Engineer: How does a binder hold a surface where tryptophans and phenylalanines lie among arginines and a glycine-rich loop? It has to cover the rings while leaving the charges water or a partner. The target is a bacterial DUF1905 domain-containing protein, and the design is a 90-residue minibinder.

Target: MPFETTLVRSPGSGGWVFAPVPAEHAPDSAGPFGRVPVTATVDGSTWATSVWRDRRAGWLLAVPARVRRGKDDGDVVTVEVTVDPTRM

Starting binder: MIKFDKEYMAKIIKKEYEKYKKTKDQKEMKKKVAKEIAKKYGVDVKMGSMDEDKDYKGVTILVKDKKTGEITTFFFRLDKKTGEVKQDNN

Predicted starting complex, target first:
């Protein structure tokens, strides 16, 4: 089920932008060590990636510049994540 | 396109983990691993949290191509008893 979340830019260099995944939309079980392979859709762009659970920030999805198309920290995106069991 | 040598990455992780066992400084371990990979490949690097269970420590490494912004994610499993590091499935 799609959900809205607010993009967060990580401090430091490199321009890393993440989409937080609320627990109710995150995978029910973690793969090895808090990582789950998923098919992600962000604002209609779909690609294969993984989500991981950060002990402090919760579940995170890294959003490539090509996918977020100029959206940045504080911008709202619509996200769907679906576990990909073929890559577990 | 950048060709990443996963065995090289595993060796860097193992090297820095051996130091970490003495210092208990996880932040420094992550910093050193990220620095080595960034230097080797000319990429931006972000380390994820290092989750663990009783036998293994998980290591997540994100690399970003500076020209394209494309992100590749690597997952490694570190055996806390033997120090062996293997790539996990992506």
């Amino acid at each position: 089920m799609p959900f809205e979340t607010t993009l967060v830019r990580s401090p430091g260099s490199g321009g890393w932008v993440f989409a937080p995944v609320p627990a109710e939309h995150a995978p029910d079980s973690a793969g090895p060590f808090g990582r789950v392979p998923v098919t992600a859709t962000v604002d209609g762009s779909t690609w294969a990636t993984s989500v991981w659970r950060d002990r402090r920030a919760g579940w995170l999805l890294a959003v490539p510049a090509r996918v977020r198309r100029g959206k940045d920290d504080g911008d709202v995106v619509t996200v769907e994540v679906t576990v990909d069991p073929t890559r577990m | 396109m950048i060709k990443f040598d996963k065995e090289y990455m595993a060796k860097i992780i193992k090297k820095e983990y051996e130091k970490y066992k003495k210092t208990k400084d996880q932040k420094e371990m992550k910093k050193k691993v990220a620095k080595e990979i960034a230097k080797k490949y000319g990429v931006d690097v972000k380390m994820g949290s290092m989750d663990e269970d009783k036998d293994y420590k998980g290591v997540t490494i994100l690399v970003k191509d500076k020209k394209t912004g494309e992100i590749t994610t690597f997952f490694f499993r570190l055996d806390k008893k033997t120090g062996e590091v293997k790539q996990d499935n992506n």

Analyst: The binder meets that surface mainly with three strands. All structures and binding changes here are computed, not measured.

Engineer: How does R77D compare with the starting design in affinity?

Analyst: It is predicted to fall short. Binder Arg77, on the third strand, rests against target Phe33. With aspartate there, the complex cannot be placed reliably. The short acid may be a poor substitute for arginine against a ring. Arg77 stays.

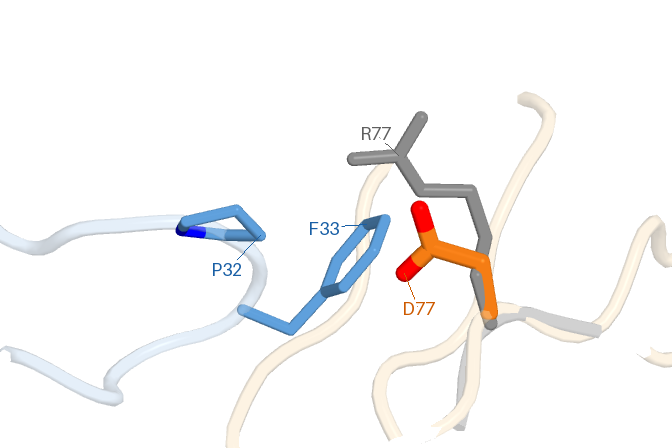
R77D laid onto the earlier pose, with the old side chain gray, the new one orange, and target Pro32 and Phe33 blue. Each close-up shows one of several predicted models, with close polar atoms joined by dashes; the description keeps to bonds found in a majority of the models.

Engineer: Is the T60V variant a better binder, worse, or equivalent?

Analyst: Far better, by prediction. Binder Thr60, on the second strand, has no lasting contact, whereas valine packs against target Trp52. Exchanging a hydroxyl for a methyl keeps the branched shape and probably suits the indole better. Binder Ser49 also trades a hydrogen bond with target Asp54 for a backbone one with Arg55. This becomes the best design so far.

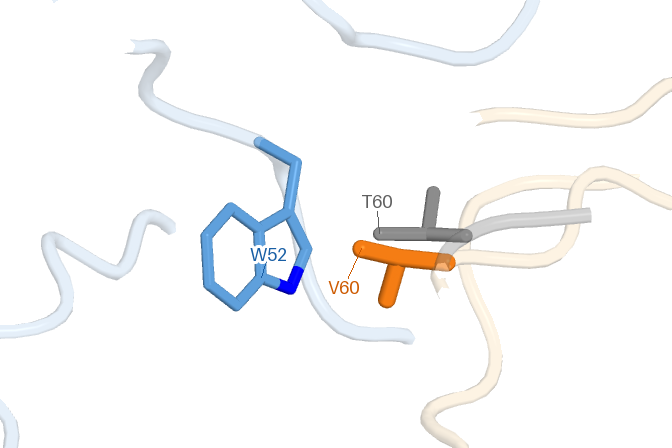
T60V beside target Trp52.

Engineer: Any binding benefit from D51S?

Analyst: None; it is a large predicted liability. Binder Asp51, on the first strand, touches target Phe33 and forms a salt bridge with Arg53. Serine hydrogen-bonds to the Phe33 backbone but loses the bridge, and binder Ser49 and Met50 lose contacts too. Which loss matters is unclear.

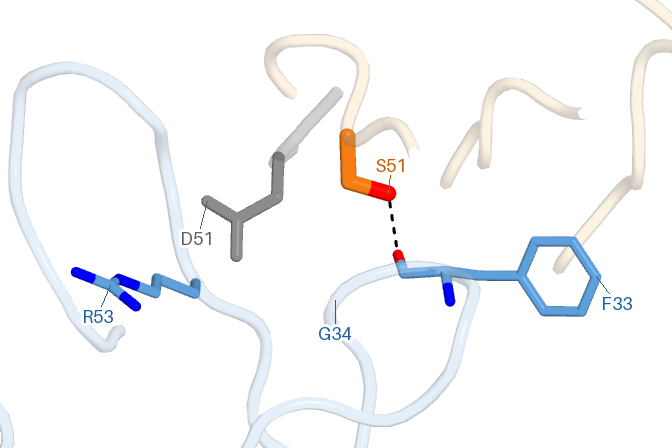
D51S with target Phe33, Gly34 and Arg53.

Engineer: Would E70D/T73S strengthen the grip?

Analyst: No, modelled binding stays roughly where it was. On the binder's third strand, Glu70 pairs with target Arg66, and Thr73 grazes target Ser50 and Trp52. Neither smaller replacement holds a contact, suggesting that this salt bridge contributes little. Neither is kept.

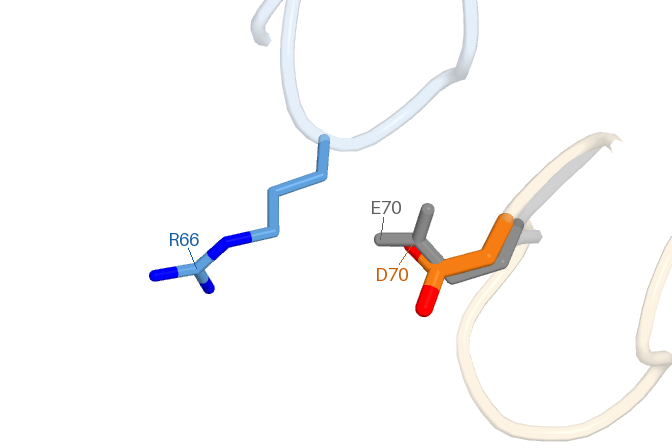
E70D with target Arg66.

Engineer: Does R77E make this a weaker binder?

Analyst: Yes, it is predicted to be weaker. Glutamate still lies against target Phe33, as arginine does, so reaching the ring is not enough. Both acids fare worse at binder position 77, perhaps because an aromatic face prefers a positive neighbour.

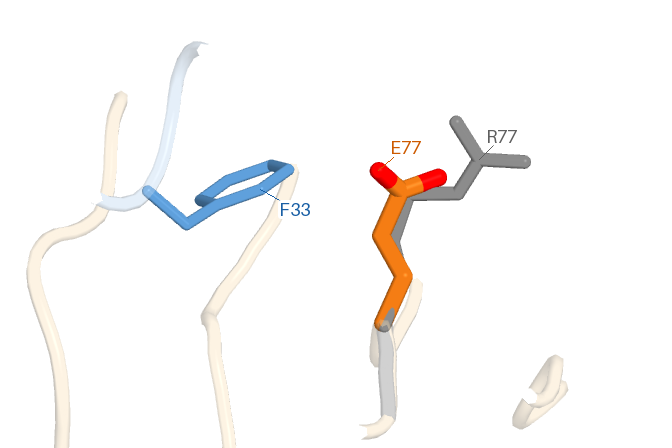
R77E beside target Phe33.

Engineer: Which way does affinity move with F75L?

Analyst: Computed affinity stays about level. Binder Phe75, on the third strand, covers target Arg35, Ser50 and Trp52. Leucine keeps Arg35 and meets target Phe33 in place of the other two. The ring appears dispensable, but the T60V variant remains the best design so far.

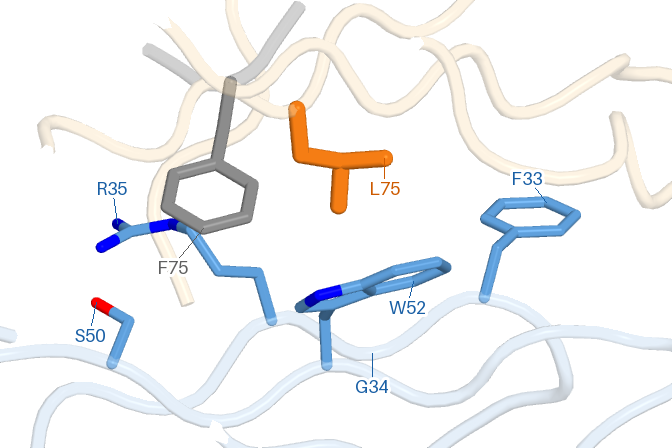
F75L among target Phe33, Gly34, Arg35, Ser50 and Trp52.

Engineer: How does D51Y compare with that design?

Analyst: It is a close match in predicted affinity, and is not kept. Tyrosine gives up the salt bridge to target Arg53, but hydrogen-bonds to the backbone of target Pro32 and lies against Gly34. The charge is therefore not essential; a large side chain may compensate in a way serine cannot.

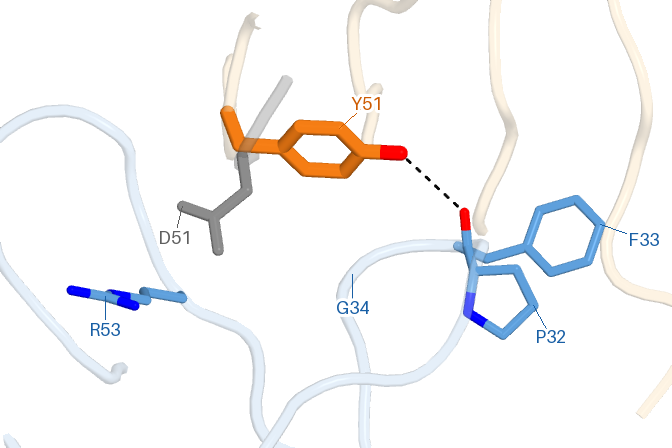
D51Y with target Pro32, Phe33, Gly34 and Arg53.

Engineer: And Q26Y/F75A: better, worse, or equivalent?

Analyst: A better binder, as modelled. Binder Gln26, on the second helix, only brushes target Arg55, while tyrosine hydrogen-bonds to target Asp54 and packs along Asp54, Arg55 and Arg56. Binder Ala75 retains only target Arg35. Elsewhere, binder Lys30 gains a salt bridge to target Asp54, and the backbone of binder Gly48 bonds to target Trp52. Added contact and freed space could both help, so neither replacement takes sole credit. Both carry forward.

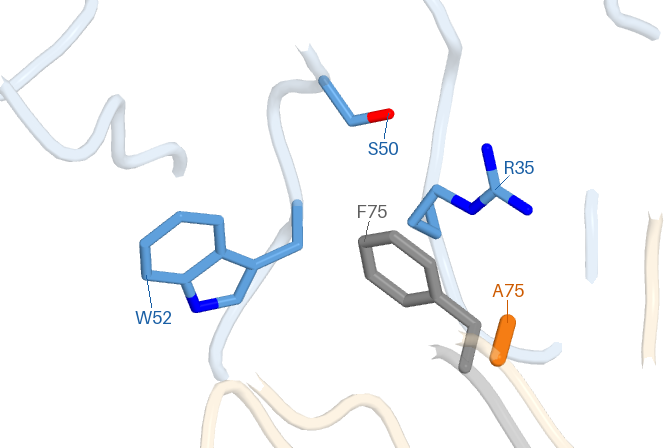
F75A with target Arg35, Ser50 and Trp52.

Engineer: Is there any benefit from V45A?

Analyst: Yes, a predicted benefit. This first-strand position only skims target Trp16 with either side chain, so its own contacts do not explain the gain. Neighbouring binder Asp44 acquires a hydrogen bond to Trp16, possibly because the strand settles differently. Ala45 joins the best design so far.

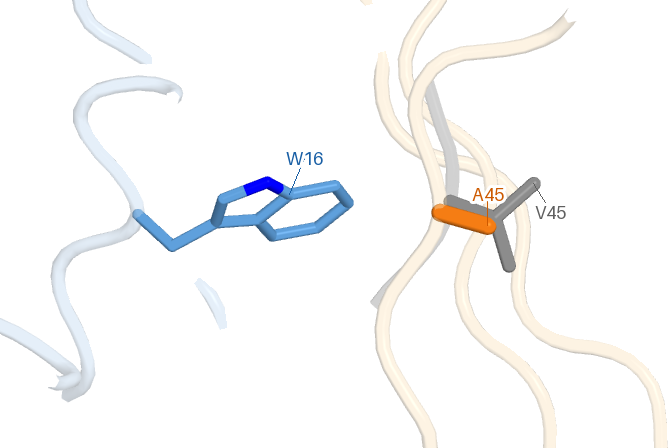
V45A near target Trp16.

Engineer: Would G48S tighten the hold on the target?

Analyst: No, it is expected to loosen it. Binder Gly48, on the first strand, hydrogen-bonds through its backbone to target Trp52. Serine packs against that ring instead, and binder Tyr26 loses target Asp54 and Arg56. The added side chain may disturb a close fit without offering enough in return.

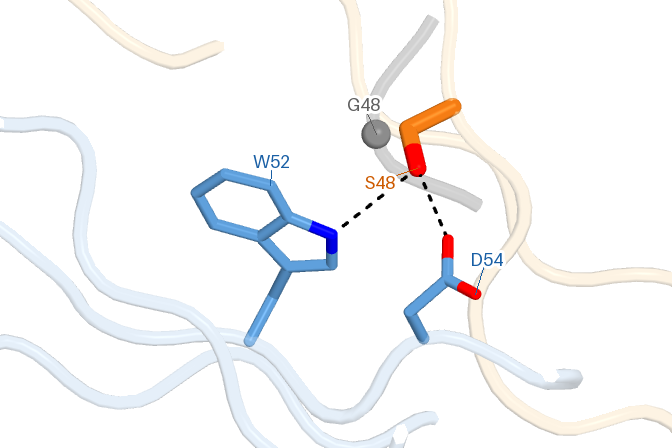
G48S with target Trp52 and Asp54.

Engineer: Does Y26S/G48R weaken binding?

Analyst: No, predicted binding is essentially unchanged. Binder Ser26 loses the tyrosine's hold on target Asp54 and Arg56. Binder Arg48 replaces glycine's backbone bond to target Trp52 with packing, and forms a salt bridge to Asp54. One way of engaging that acid may substitute for another. Tyr26 and Gly48 stay.

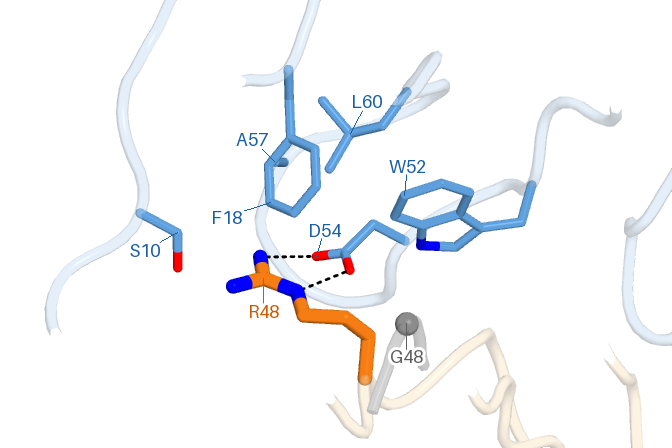
G48R with target residues including Phe18, Trp52 and Asp54.

Engineer: In which direction does Y26A move affinity?

Analyst: Downward, in the prediction. Alanine cannot reach target Asp54 or Arg56, and the bond from binder Gly48 to target Trp52 also disappears. This single replacement supports a contribution from the tyrosine, whose ring supplies packing while its hydroxyl can bond to an acid.

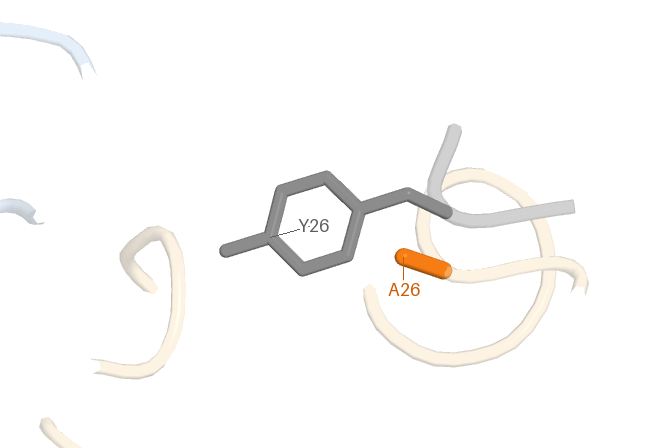
Y26A, with the old binder laid onto the new pose and no target residue near enough to draw.

Engineer: How does A45E/D51T compare with the best design so far?

Analyst: It is predicted to fall far short. Beforehand, binder Ala45 grazes target Trp16, and binder Asp51 touches target Phe33 and pairs with Arg55. The variant has no trustworthy bound arrangement, so new contacts cannot be read. Adding a charge near the tryptophan, removing one near the arginine, or both could be responsible.

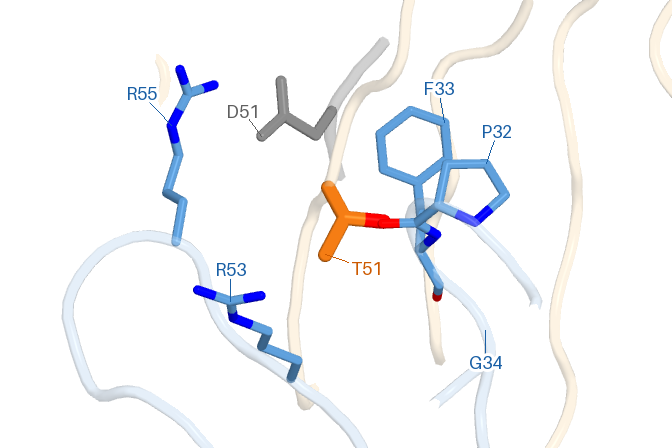
D51T laid onto the earlier pose, with target Pro32, Phe33, Gly34, Arg53 and Arg55.

Engineer: Is D53M better, worse, or equivalent?

Analyst: Equivalent, as computed. This binder loop position leans on target Phe33 as either aspartate or methionine, so a greasier side chain seems to add little. Binder Tyr20 gains a hydrogen bond to target Arg55 as binder Asp51 loses its salt bridge there. Asp53 is retained.

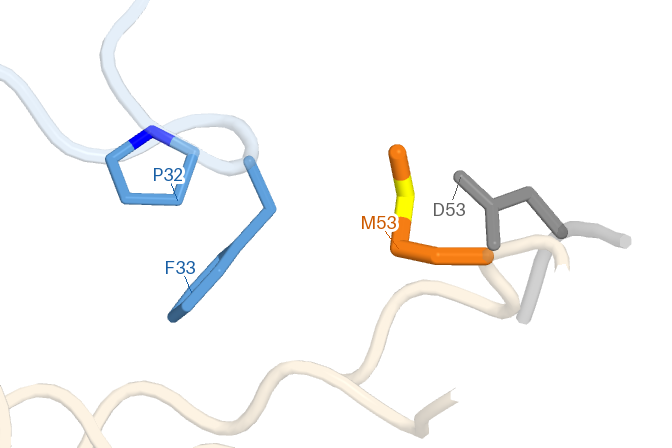
D53M beside target Pro32 and Phe33.

Engineer: Does Y26P/D44A bring any benefit?

Analyst: None; it is a predicted liability. Binder Pro26 loses the contacts with target Asp54 and Arg56, and proline can strain a helix. Binder Asp44, in a loop, hydrogen-bonds to target Trp16, whereas alanine only brushes Trp16 and Gly14. Since removing the tyrosine alone already hurts, the cost of D44A is unknown.

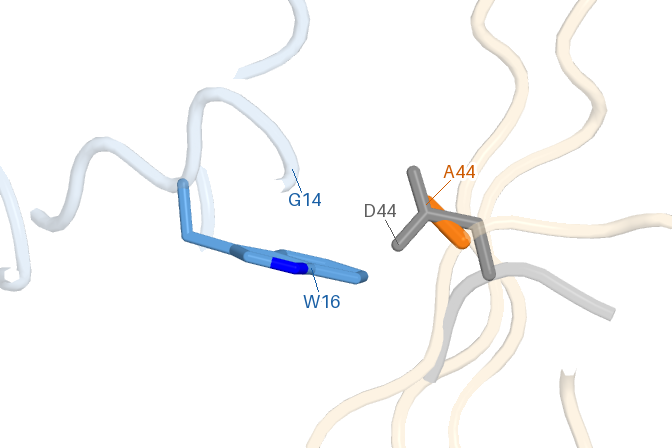
D44A with target Gly14 and Trp16.

Engineer: Would K32E strengthen the grip?

Analyst: No, it weakens the modelled grip. Neither lysine nor glutamate at this position on the binder's second helix keeps contact with the target, so the contacts offer no explanation. Reversing the charge might affect the helix or longer-range electrostatics.

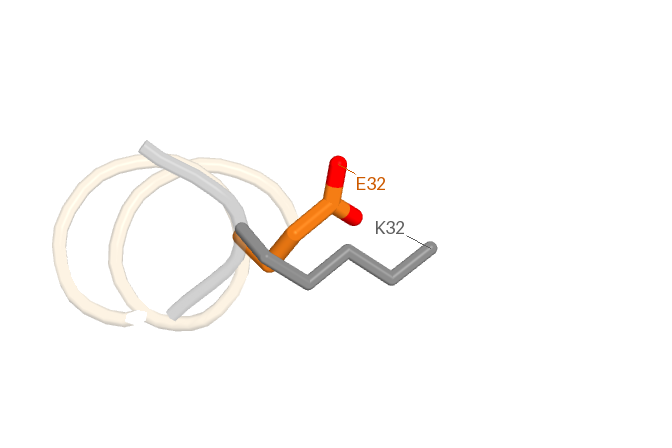
K32E, with no target residue near enough to draw.

Engineer: Does T73Y make the binder weaker?

Analyst: Yes, weaker by prediction. Binder Thr73 now sits against target Arg35 and Ser50. Tyrosine keeps both, adds target Trp52 and bonds to the Ser50 backbone, but binder Tyr26 loses target Asp54 and Arg56. The bulky ring may win local contacts by shifting the rest of the interface.

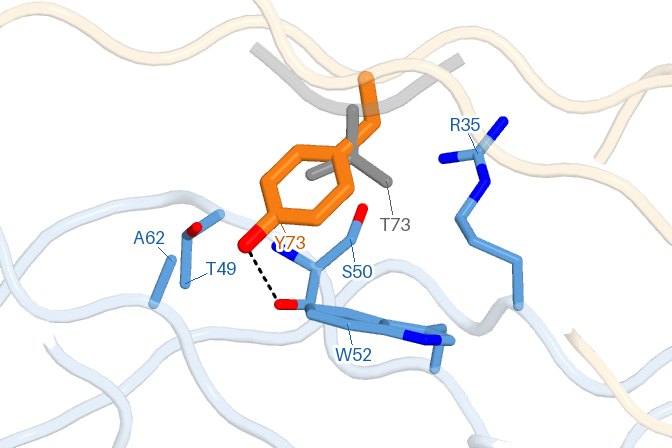
T73Y among target Arg35, Thr49, Ser50, Trp52 and Ala62.

Engineer: Where does affinity go with G58S?

Analyst: It is expected to stay about where it is. Binder Gly58, on the second strand, scarcely reaches target Phe33, and serine only skims Pro32 and Phe33. There seems to be room for a small side chain but little for it to do. It is not kept.

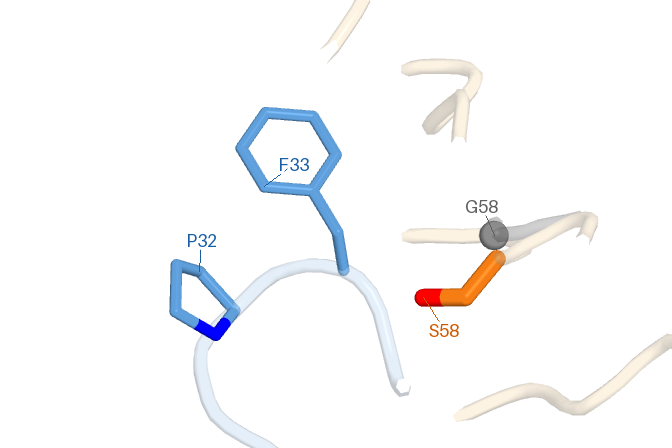
G58S near target Pro32 and Phe33.

Engineer: Which design is best overall?

Analyst: The one carrying Q26Y/V45A/T60V/F75A. It is predicted to bind far better than the start, and its interface is modelled with confidence.

Final binder: MIKFDKEYMAKIIKKEYEKYKKTKDYKEMKKKVAKEIAKKYGVDAKMGSMDEDKDYKGVVILVKDKKTGEITTFAFRLDKKTGEVKQDNN

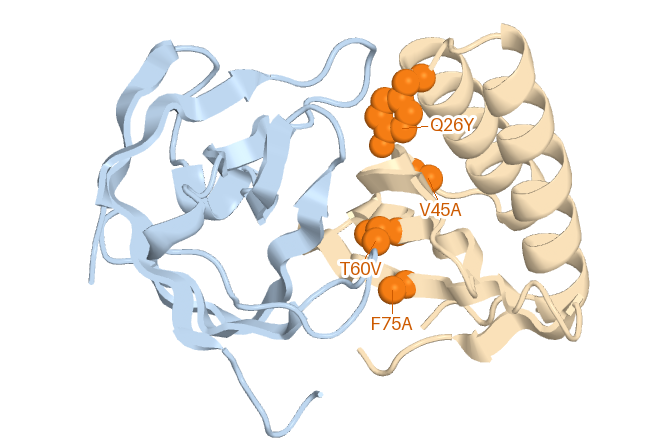
The whole final complex, with the target pale blue, the binder pale orange, and side chains that differ from the start as orange spheres.

Engineer: What does this target want from a binder?

Analyst: The predictions favor compact nonpolar side chains against its aromatic rings: binder Val60 on target Trp52, binder Leu62 across target Trp16, Phe18 and Trp52, and binder Ile71 on Trp16. Binder Lys46 and Lys64 hydrogen-bond to the target's glycine-rich loop. Of these positions, only 60 is tested by a replacement.

They also favor a partner for target Asp54, supplied by binder Tyr26 and Lys30, or possibly by arginine at 48. Elsewhere on the binder, they prefer alanine to valine at 45, glycine to serine at 48, and aspartate or tyrosine to serine at 51. Position 75 can be small, and 53, 58 and 70 tolerate the replacements tried.

They disfavor acids at binder position 77, glutamate at 32, tyrosine at 73, and removing Tyr26 with nothing to take over its role. A new contact is best judged together with whatever it displaces.